The target is a clan AA aspartic protease from Armatimonas sp., possibly a single domain of it.

Target sequence: MRISGSVSALSAEVTLSLVLSAGNRRDVAFVVDTGFLGALALPEADLERLGWRVFGQTEATLADGSSCTTLVYEARVAWGEGVLRVAALAMGDRPLLGTALLEECHLGIDFTEGGTVQITPLTR

Starting nanobody, numbered sequentially like the target: QVQLQESGGGLVQPGGSLTLSCAASGYTIKYDAMGWFRQAPGKENEGVAAISRSGGSTTYADSVKGRFTISRDNAKDTVYLRMNSLKPEDTAIYYCASNALFYGSNFLAEYWGQGTQVTVSS

Predicted complex (target, then binder):
């Protein structure tokens, strides 16, 4: 399994193949964010267009210290020879890929314009 | 066809321990998060514990944190729940969950086993 992408304006992006509820696939670019401990986060409008269902909600703390509720979607992602079922948070203005998907992976990033981004398994 | 079979339940006194096992057949668990759910009499199902596909991340319901430990052996297609310091409120039917999805206190399971009874009573 190898997931690839590139660096643009110092942003490390990879393309994931999302598995829609009808079984077809859609390629979406995700920013790799090692500070995000979940699996995926996408803007809610993007999630509404993907047709995945909501299975829960969570609280996020806003800058003023107040809480807001964000929706949690049931996502499916092509990952190696299989399909992972992961949580996607309805938040933010860009699709994010978090460390929950990077479990047991090596992440390599060449931070230059057009530099490579590679996600590969840590198999020995 | 996915089949999950729980075992290890029984009657135990308060403060006691049990280890539950869940054996999967017709299915390899290595690509999925797995979990345990329980249903106490007169209550809805609740998520108890979850474990990521490699075992590197675990999540627990607040009511069991520090007392229960989930683990997995992907080579044997088996998931475990070690339950220590059991309380009467832990009495429930415990179900193994396959292709489970967890975030915070949100739990969802796609496939369930038949369940194993745990009773904590003096």

Every structure here is a prediction, and every statement about binding is inferred from those predictions, with nothing measured.

We begin with S57K in CDR2 and F107W in CDR3, a pair expected to enhance affinity greatly. Binder position 57 only grazes the target's Glu103 as either serine or lysine, and neither aromatic at 107 makes a lasting contact. Elsewhere, the binder's Tyr31 gains packing against target Glu81 and Gly82 and a hydrogen bond to the Glu81 backbone, while its Asn106 leaves target Gly56. The benefit may be indirect, and we cannot assign it to either mutation. Both enter the parent sequence, our running best.

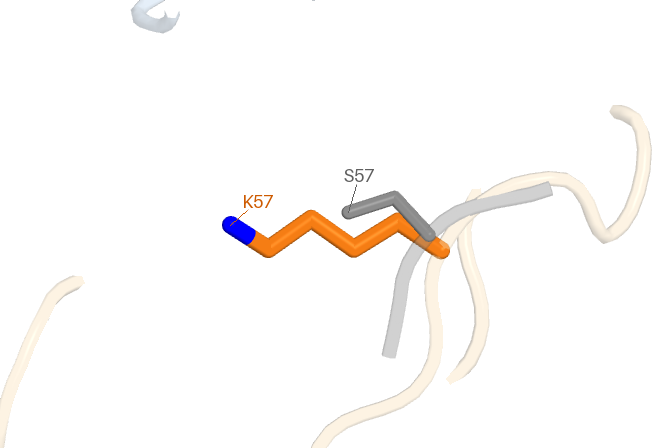
S57K is shown with the old side chain gray and the new one orange; target residues, blue in these close-ups, are too distant to appear. Throughout, dashed lines are the polar contacts of just the one model drawn; only those that persist from model to model count as bonds in the text.

Next comes G55N in CDR2, which is computed to be neutral. The glycine's faint contact with target Glu103 disappears, as does the hydrogen bond from the binder's Gly56 backbone to that glutamate. That bond appears dispensable, and we keep the parent.

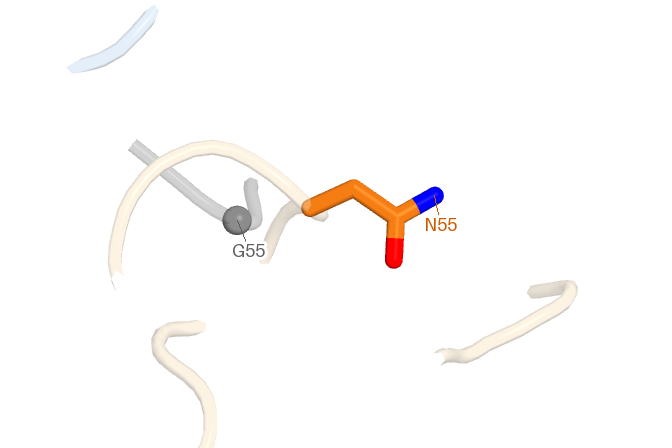
G55N is shown with no target residue near enough to draw.

With G55K at the same position, the predicted effect is negative. Lysine might seem a natural partner for target Glu103, but it only brushes it and forms no salt bridge. The binder's Gly56 bond goes again, and Tyr31 stops packing on target Glu81. These small changes do not clearly explain the decline.

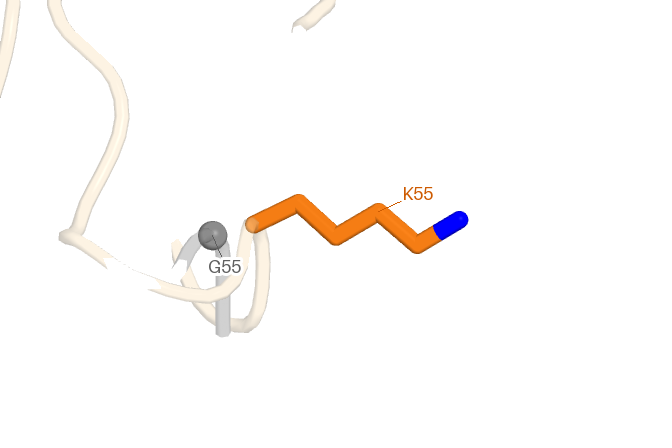
G55K is shown, again without a nearby target residue.

Combining R53D and G55F in CDR2 is expected to reduce affinity sharply. In the parent, the binder's Arg53 lies against target Leu84 and Glu103, hydrogen-bonds to the backbone of target Leu101, and forms a salt bridge with Glu103. The new design has no reliable binding pose. Placing an acid near Glu103 is a plausible cause, though the bulky phenylalanine may contribute.

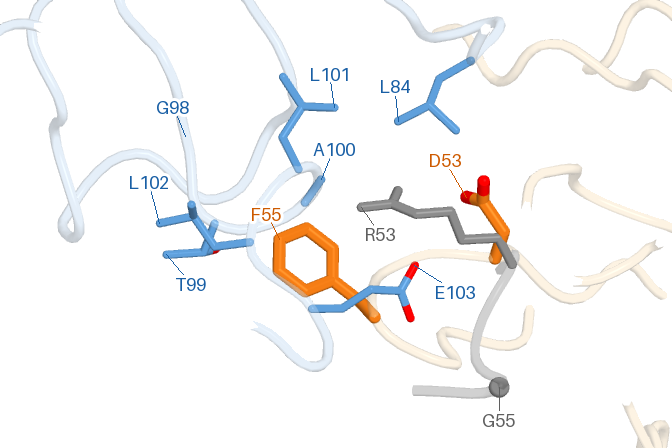
R53D and G55F are overlaid on the parent's pose, near target Leu84 and the stretch from Gly98 to Glu103.

Y103G, in CDR3, is computed to be unfavorable. The binder's tyrosine covers a largely hydrophobic patch made of target Phe55, Thr58, Val72, Ala87 and Leu89. Glycine gives that up for a backbone hydrogen bond with target Gln57. The binder's Ser105 and Asn106 add bonds to the same strand, while Tyr31 loses target Glu81 and Gly82. The new polar contacts apparently cannot replace a buried ring.

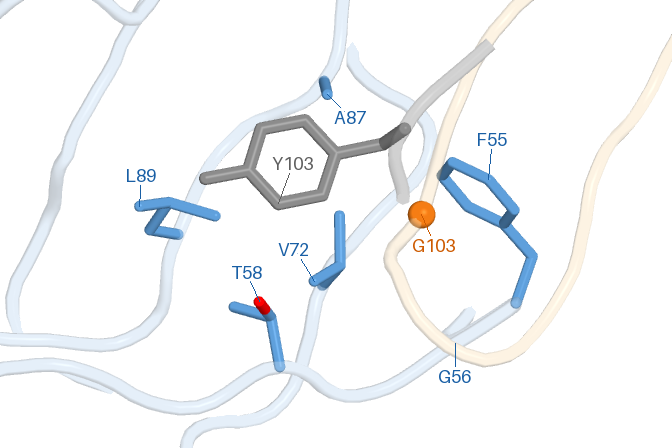
Y103G is shown with target Phe55, Gly56, Thr58, Val72, Ala87 and Leu89.

For L101M, also in CDR3, the predicted effect is negative. The binder's leucine touches target Phe55, Glu74, Arg85, Val86 and Ala87, whereas methionine retains only Ala87, and the nanobody shifts. Binder Tyr31 moves from target Glu81 to Val83, Asp32 reaches target Arg85, and Arg53 bonds to the backbone of target Ala100, but Asn99 loses its backbone bond to Arg85. The flexible methionine may simply fit this surface poorly.

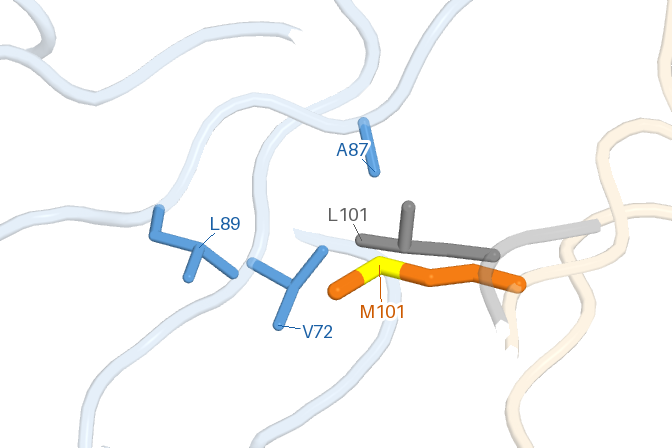
L101M is shown by target Val72, Ala87 and Leu89, with the old binder placed on the new pose.

The CDR3 pair Y103F and A109I is expected to reduce affinity. Phenylalanine covers the same patch as tyrosine, and isoleucine loses the alanine's marginal contact with target Arg85. Binder Leu108 picks up the target's Arg53, and Tyr31 slips off target Glu81. The contacts offer little explanation, and we cannot separate the missing hydroxyl from the added bulk at 109.

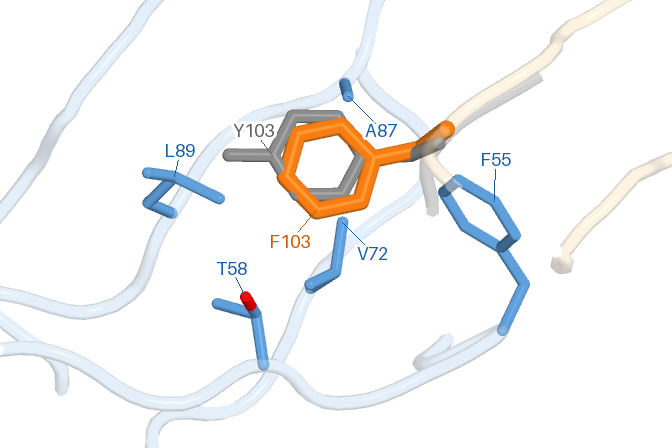
Y103F is shown against target Phe55, Thr58, Val72, Ala87 and Leu89.

Now we take Y31F in CDR1 with R53D, and the design is computed to be strongly unfavorable. No dependable pose emerges. The parent's Tyr31 packs on target Glu81, Gly82 and Leu84 and bonds to the Glu81 backbone, which a phenylalanine side chain cannot do. With the binder's Arg53 also removed, however, we cannot tell what the hydroxyl is worth.

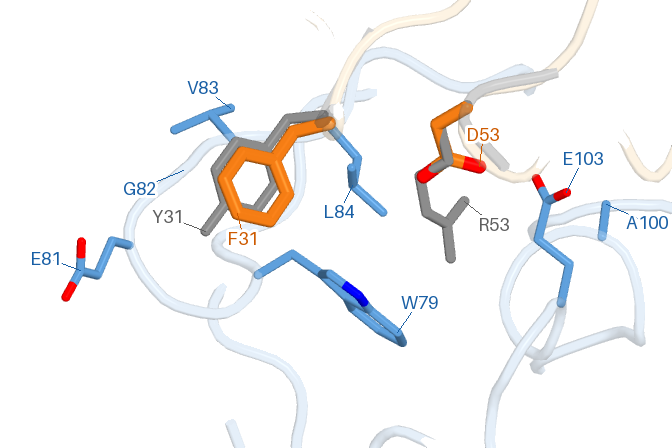
Y31F and R53D are laid onto the parent's pose, with target Trp79, Glu81 to Leu84, Ala100 and Glu103.

R53E together with L101F has a large negative predicted effect. Again the model cannot place the binder with confidence. Glutamate is longer than aspartate but brings the same charge toward target Glu103. That could mask whatever the ring at binder position 101 does on the leucine's site, around target Phe55 and Ala87.

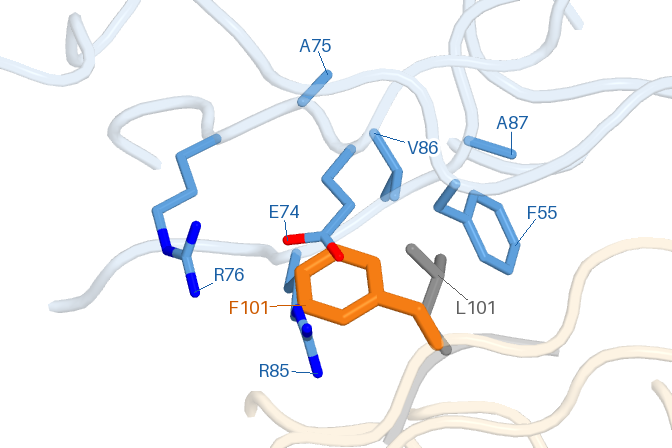
L101F is overlaid on the parent's pose among target Phe55, Glu74 to Arg76, and Arg85 to Ala87.

R53D on its own is expected to reduce affinity severely. This single mutation is enough to leave the pose undefined, so the earlier designs containing it need no second culprit. Aspartate probably repels target Glu103, and it can reproduce neither the arginine's long reach across Leu84 nor its hydrogen bond to the target backbone.

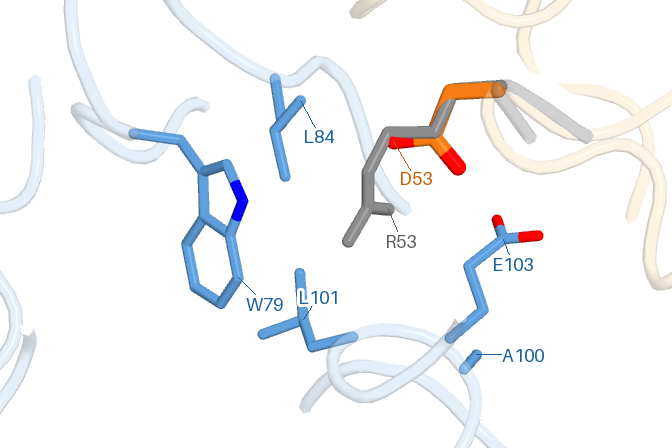
R53D is placed on the parent's pose beside target Trp79, Leu84, Ala100, Leu101 and Glu103.

R53N with the CDR3 mutation L108W is computed to be highly unfavorable. The neutral asparagine keeps just a trace of contact with target Leu84. Tryptophan rests on target Arg85, where leucine met Phe55, and the binder's Glu110 switches its salt bridge from target Arg76 to Arg85. Either mutation could be costly, but avoiding a negative charge at 53 does not suffice here.

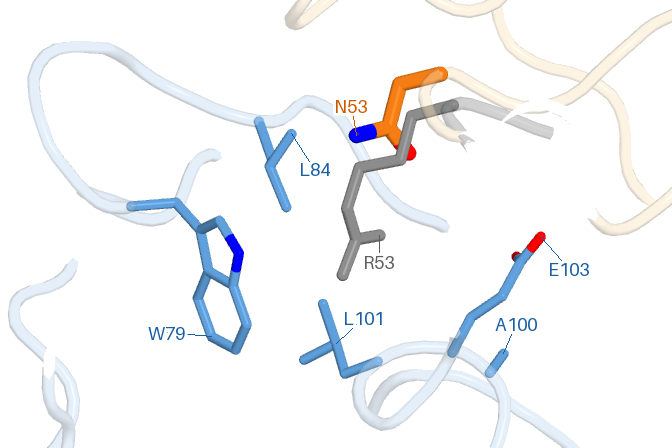
R53N is shown with target Trp79, Leu84, Ala100, Leu101 and Glu103.

Turning to G56V in CDR2, the predicted effect is positive. The binder's glycine offered a backbone hydrogen bond to target Glu103, and valine instead packs against Glu103 and Glu104. Glutamates have nonpolar stems, and covering them seems worth more than that bond. Val56 joins the parent sequence.

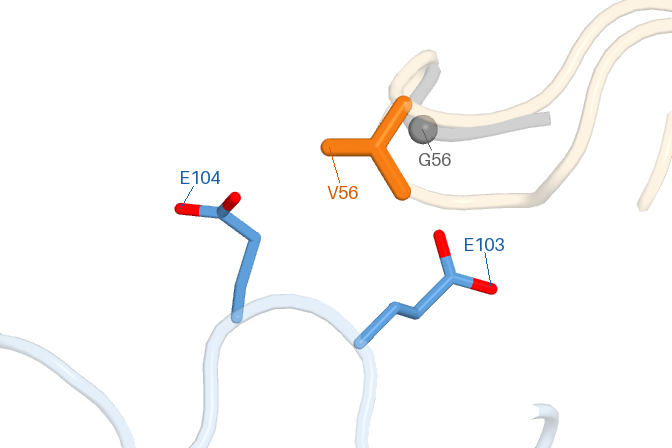
G56V is shown next to target Glu103 and Glu104.

D32E in CDR1, combined with L101F, is expected to enhance affinity. Aspartate had no stable contact, while the longer glutamate packs on target Arg85. Phenylalanine sits on target Phe55 and Ala87, giving up the leucine's contacts with Glu74, Arg85 and Val86.

The pose shifts as well. Binder Tyr31 trades its bond to target Glu81 for packing on Val83 and backbone pairing with Arg85, and binder Arg53 adds a bond to the backbone of target Ala100. Meanwhile, binder Ser54 leaves target Glu104 and Asn99 loses its bond to Arg85. L101M produced several of these changes too, so they alone cannot explain the gain. Keeping contact with Phe55 may matter, but neither mutation is isolated. Both are carried forward.

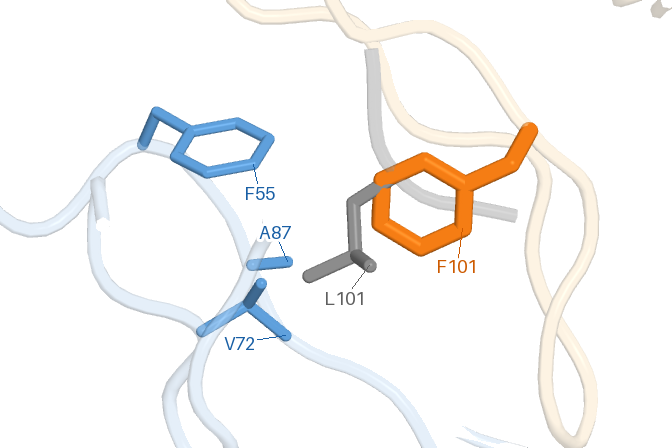
L101F is shown with target Phe55, Val72 and Ala87, the old binder laid onto the new pose.

On this parent, R53V is computed to be very unfavorable. Valine hardly reaches target Leu84, and the arginine's links to target Ala100, Leu101 and Glu103 vanish. Binder Ser54 loses its backbone bond to Glu103, and Asn99 leaves target Val86. New interactions from binder Lys57, Asn106 and Glu110 do not compensate. Since valine is uncharged, the arginine's own length and polar tip appear to be needed.

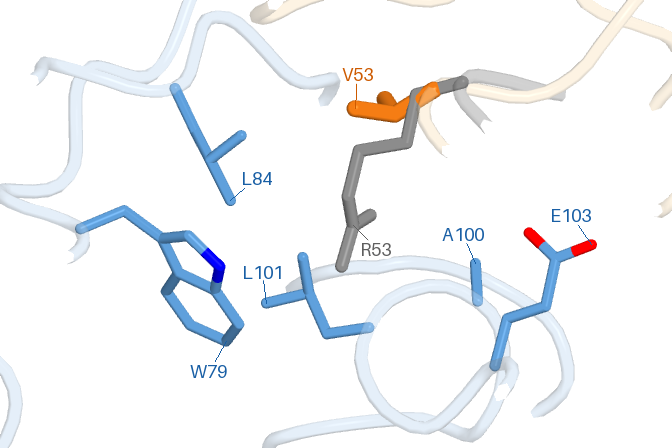
R53V is shown among target Trp79, Leu84, Ala100, Leu101 and Glu103.

When Y27F in CDR1 accompanies R53V, the predicted effect is strongly negative. Binder position 27 goes from grazing target Arg85 to no persistent contact. Valine now does pack on target Leu84, but the arginine's polar network is still missing, so hydrophobic contact alone seems insufficient. The parent stays.

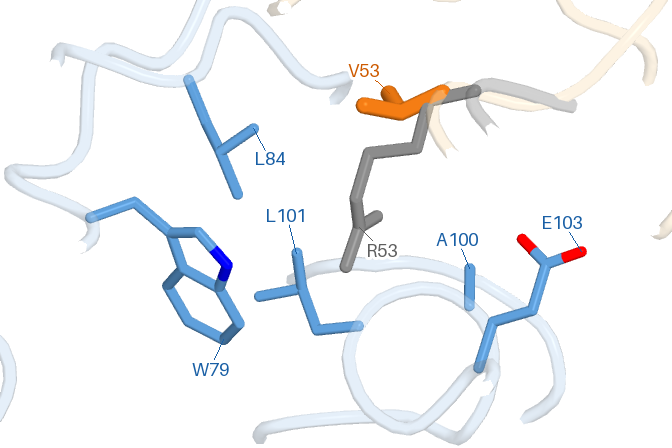
R53V in this double mutant is shown with target Trp79, Leu84, Ala100, Leu101 and Glu103.

N106R and L108I, both in CDR3, are expected to reduce affinity substantially. The binder's Asn106 hydrogen-bonds to target Gln57 and Thr58 and packs on Thr58, whereas arginine merely skims Glu59. Leu108 covers target Gly56, Thr58 and Val72, while isoleucine meets Phe55 instead. Binder Asn99 also loses target Val86, and Tyr103 loses Leu37. Despite added contacts from Phe101 and Glu110, the loop seems to lose its close fit along the strand, through either mutation or both.

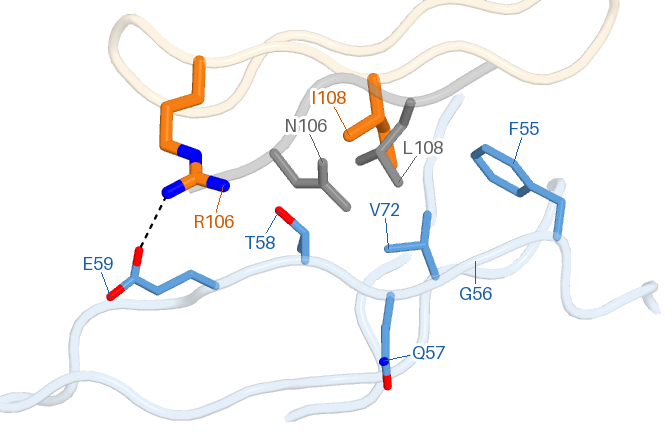
N106R and L108I are shown along target Phe55 to Glu59, with Val72.

V56R is computed to leave affinity about unchanged. Where valine packed on target Glu103 and Glu104, arginine forms a salt bridge with Glu104 but also presses against the like-charged target Arg124. The binder's Arg53 loses its contacts with Glu103, including the salt bridge. Gains and losses may cancel, and the result suggests that Arg53 offers more than that one ion pair. We keep valine.

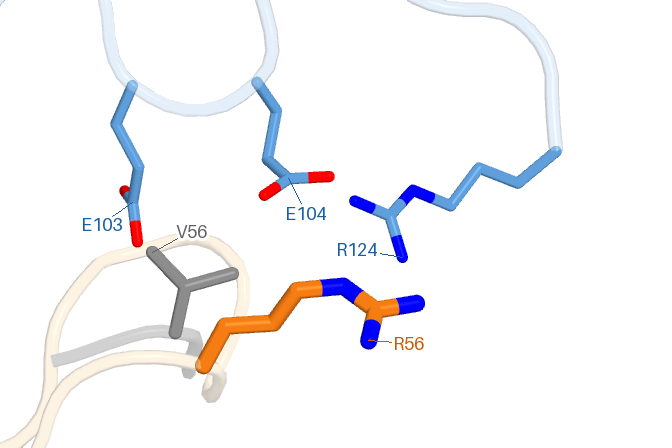
V56R is shown with target Glu103, Glu104 and Arg124.

The best design overall therefore carries D32E, G56V, S57K, L101F and F107W. It has a confidently modelled interface and is expected to bind much better than the starting nanobody.

Final sequence: QVQLQESGGGLVQPGGSLTLSCAASGYTIKYEAMGWFRQAPGKENEGVAAISRSGVKTTYADSVKGRFTISRDNAKDTVYLRMNSLKPEDTAIYYCASNAFFYGSNWLAEYWGQGTQVTVSS

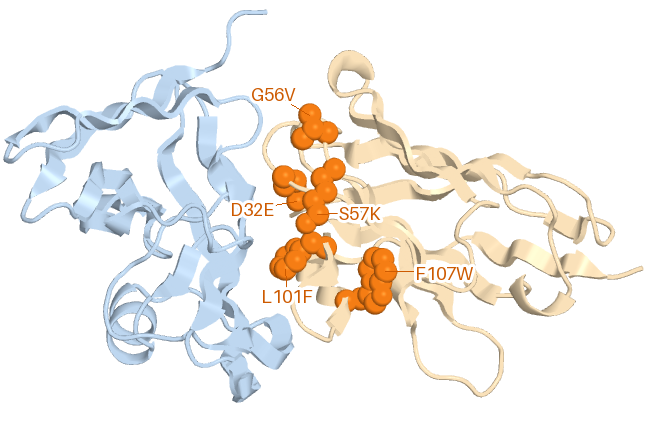
The final complex has the target in pale blue, the binder in pale orange, and the mutated side chains as orange spheres.

What does this target want? Above all, the predictions favor arginine at binder position 53, reaching across target Leu84 to the Ala100 and Leu101 backbone and to Glu103. Beside it, binder Ser52 and Ser54 hydrogen-bond to Glu103, and a side chain such as valine at 56 covers Glu103 and Glu104.

In CDR3, the favored arrangement has Phe101 on target Phe55 and Ala87, and Tyr103 on target Leu37, Gly38 and Leu89. Binder Asn106 and Leu108 fit along the strand around target Thr58, and Glu110 pairs with target Arg76. In CDR1, Tyr31 and Glu32 meet the strand leading to target Arg85. Lys57 and Trp107 belong to a large predicted gain, though their roles remain unexplained.

The predictions argue against acidic or short side chains at 53, lysine at 55, methionine at 101, glycine at 103, and changing 106 and 108 together to arginine and isoleucine. Adding positive charge near the target's glutamates brings no automatic predicted benefit, and where the side chain actually lands seems to matter more.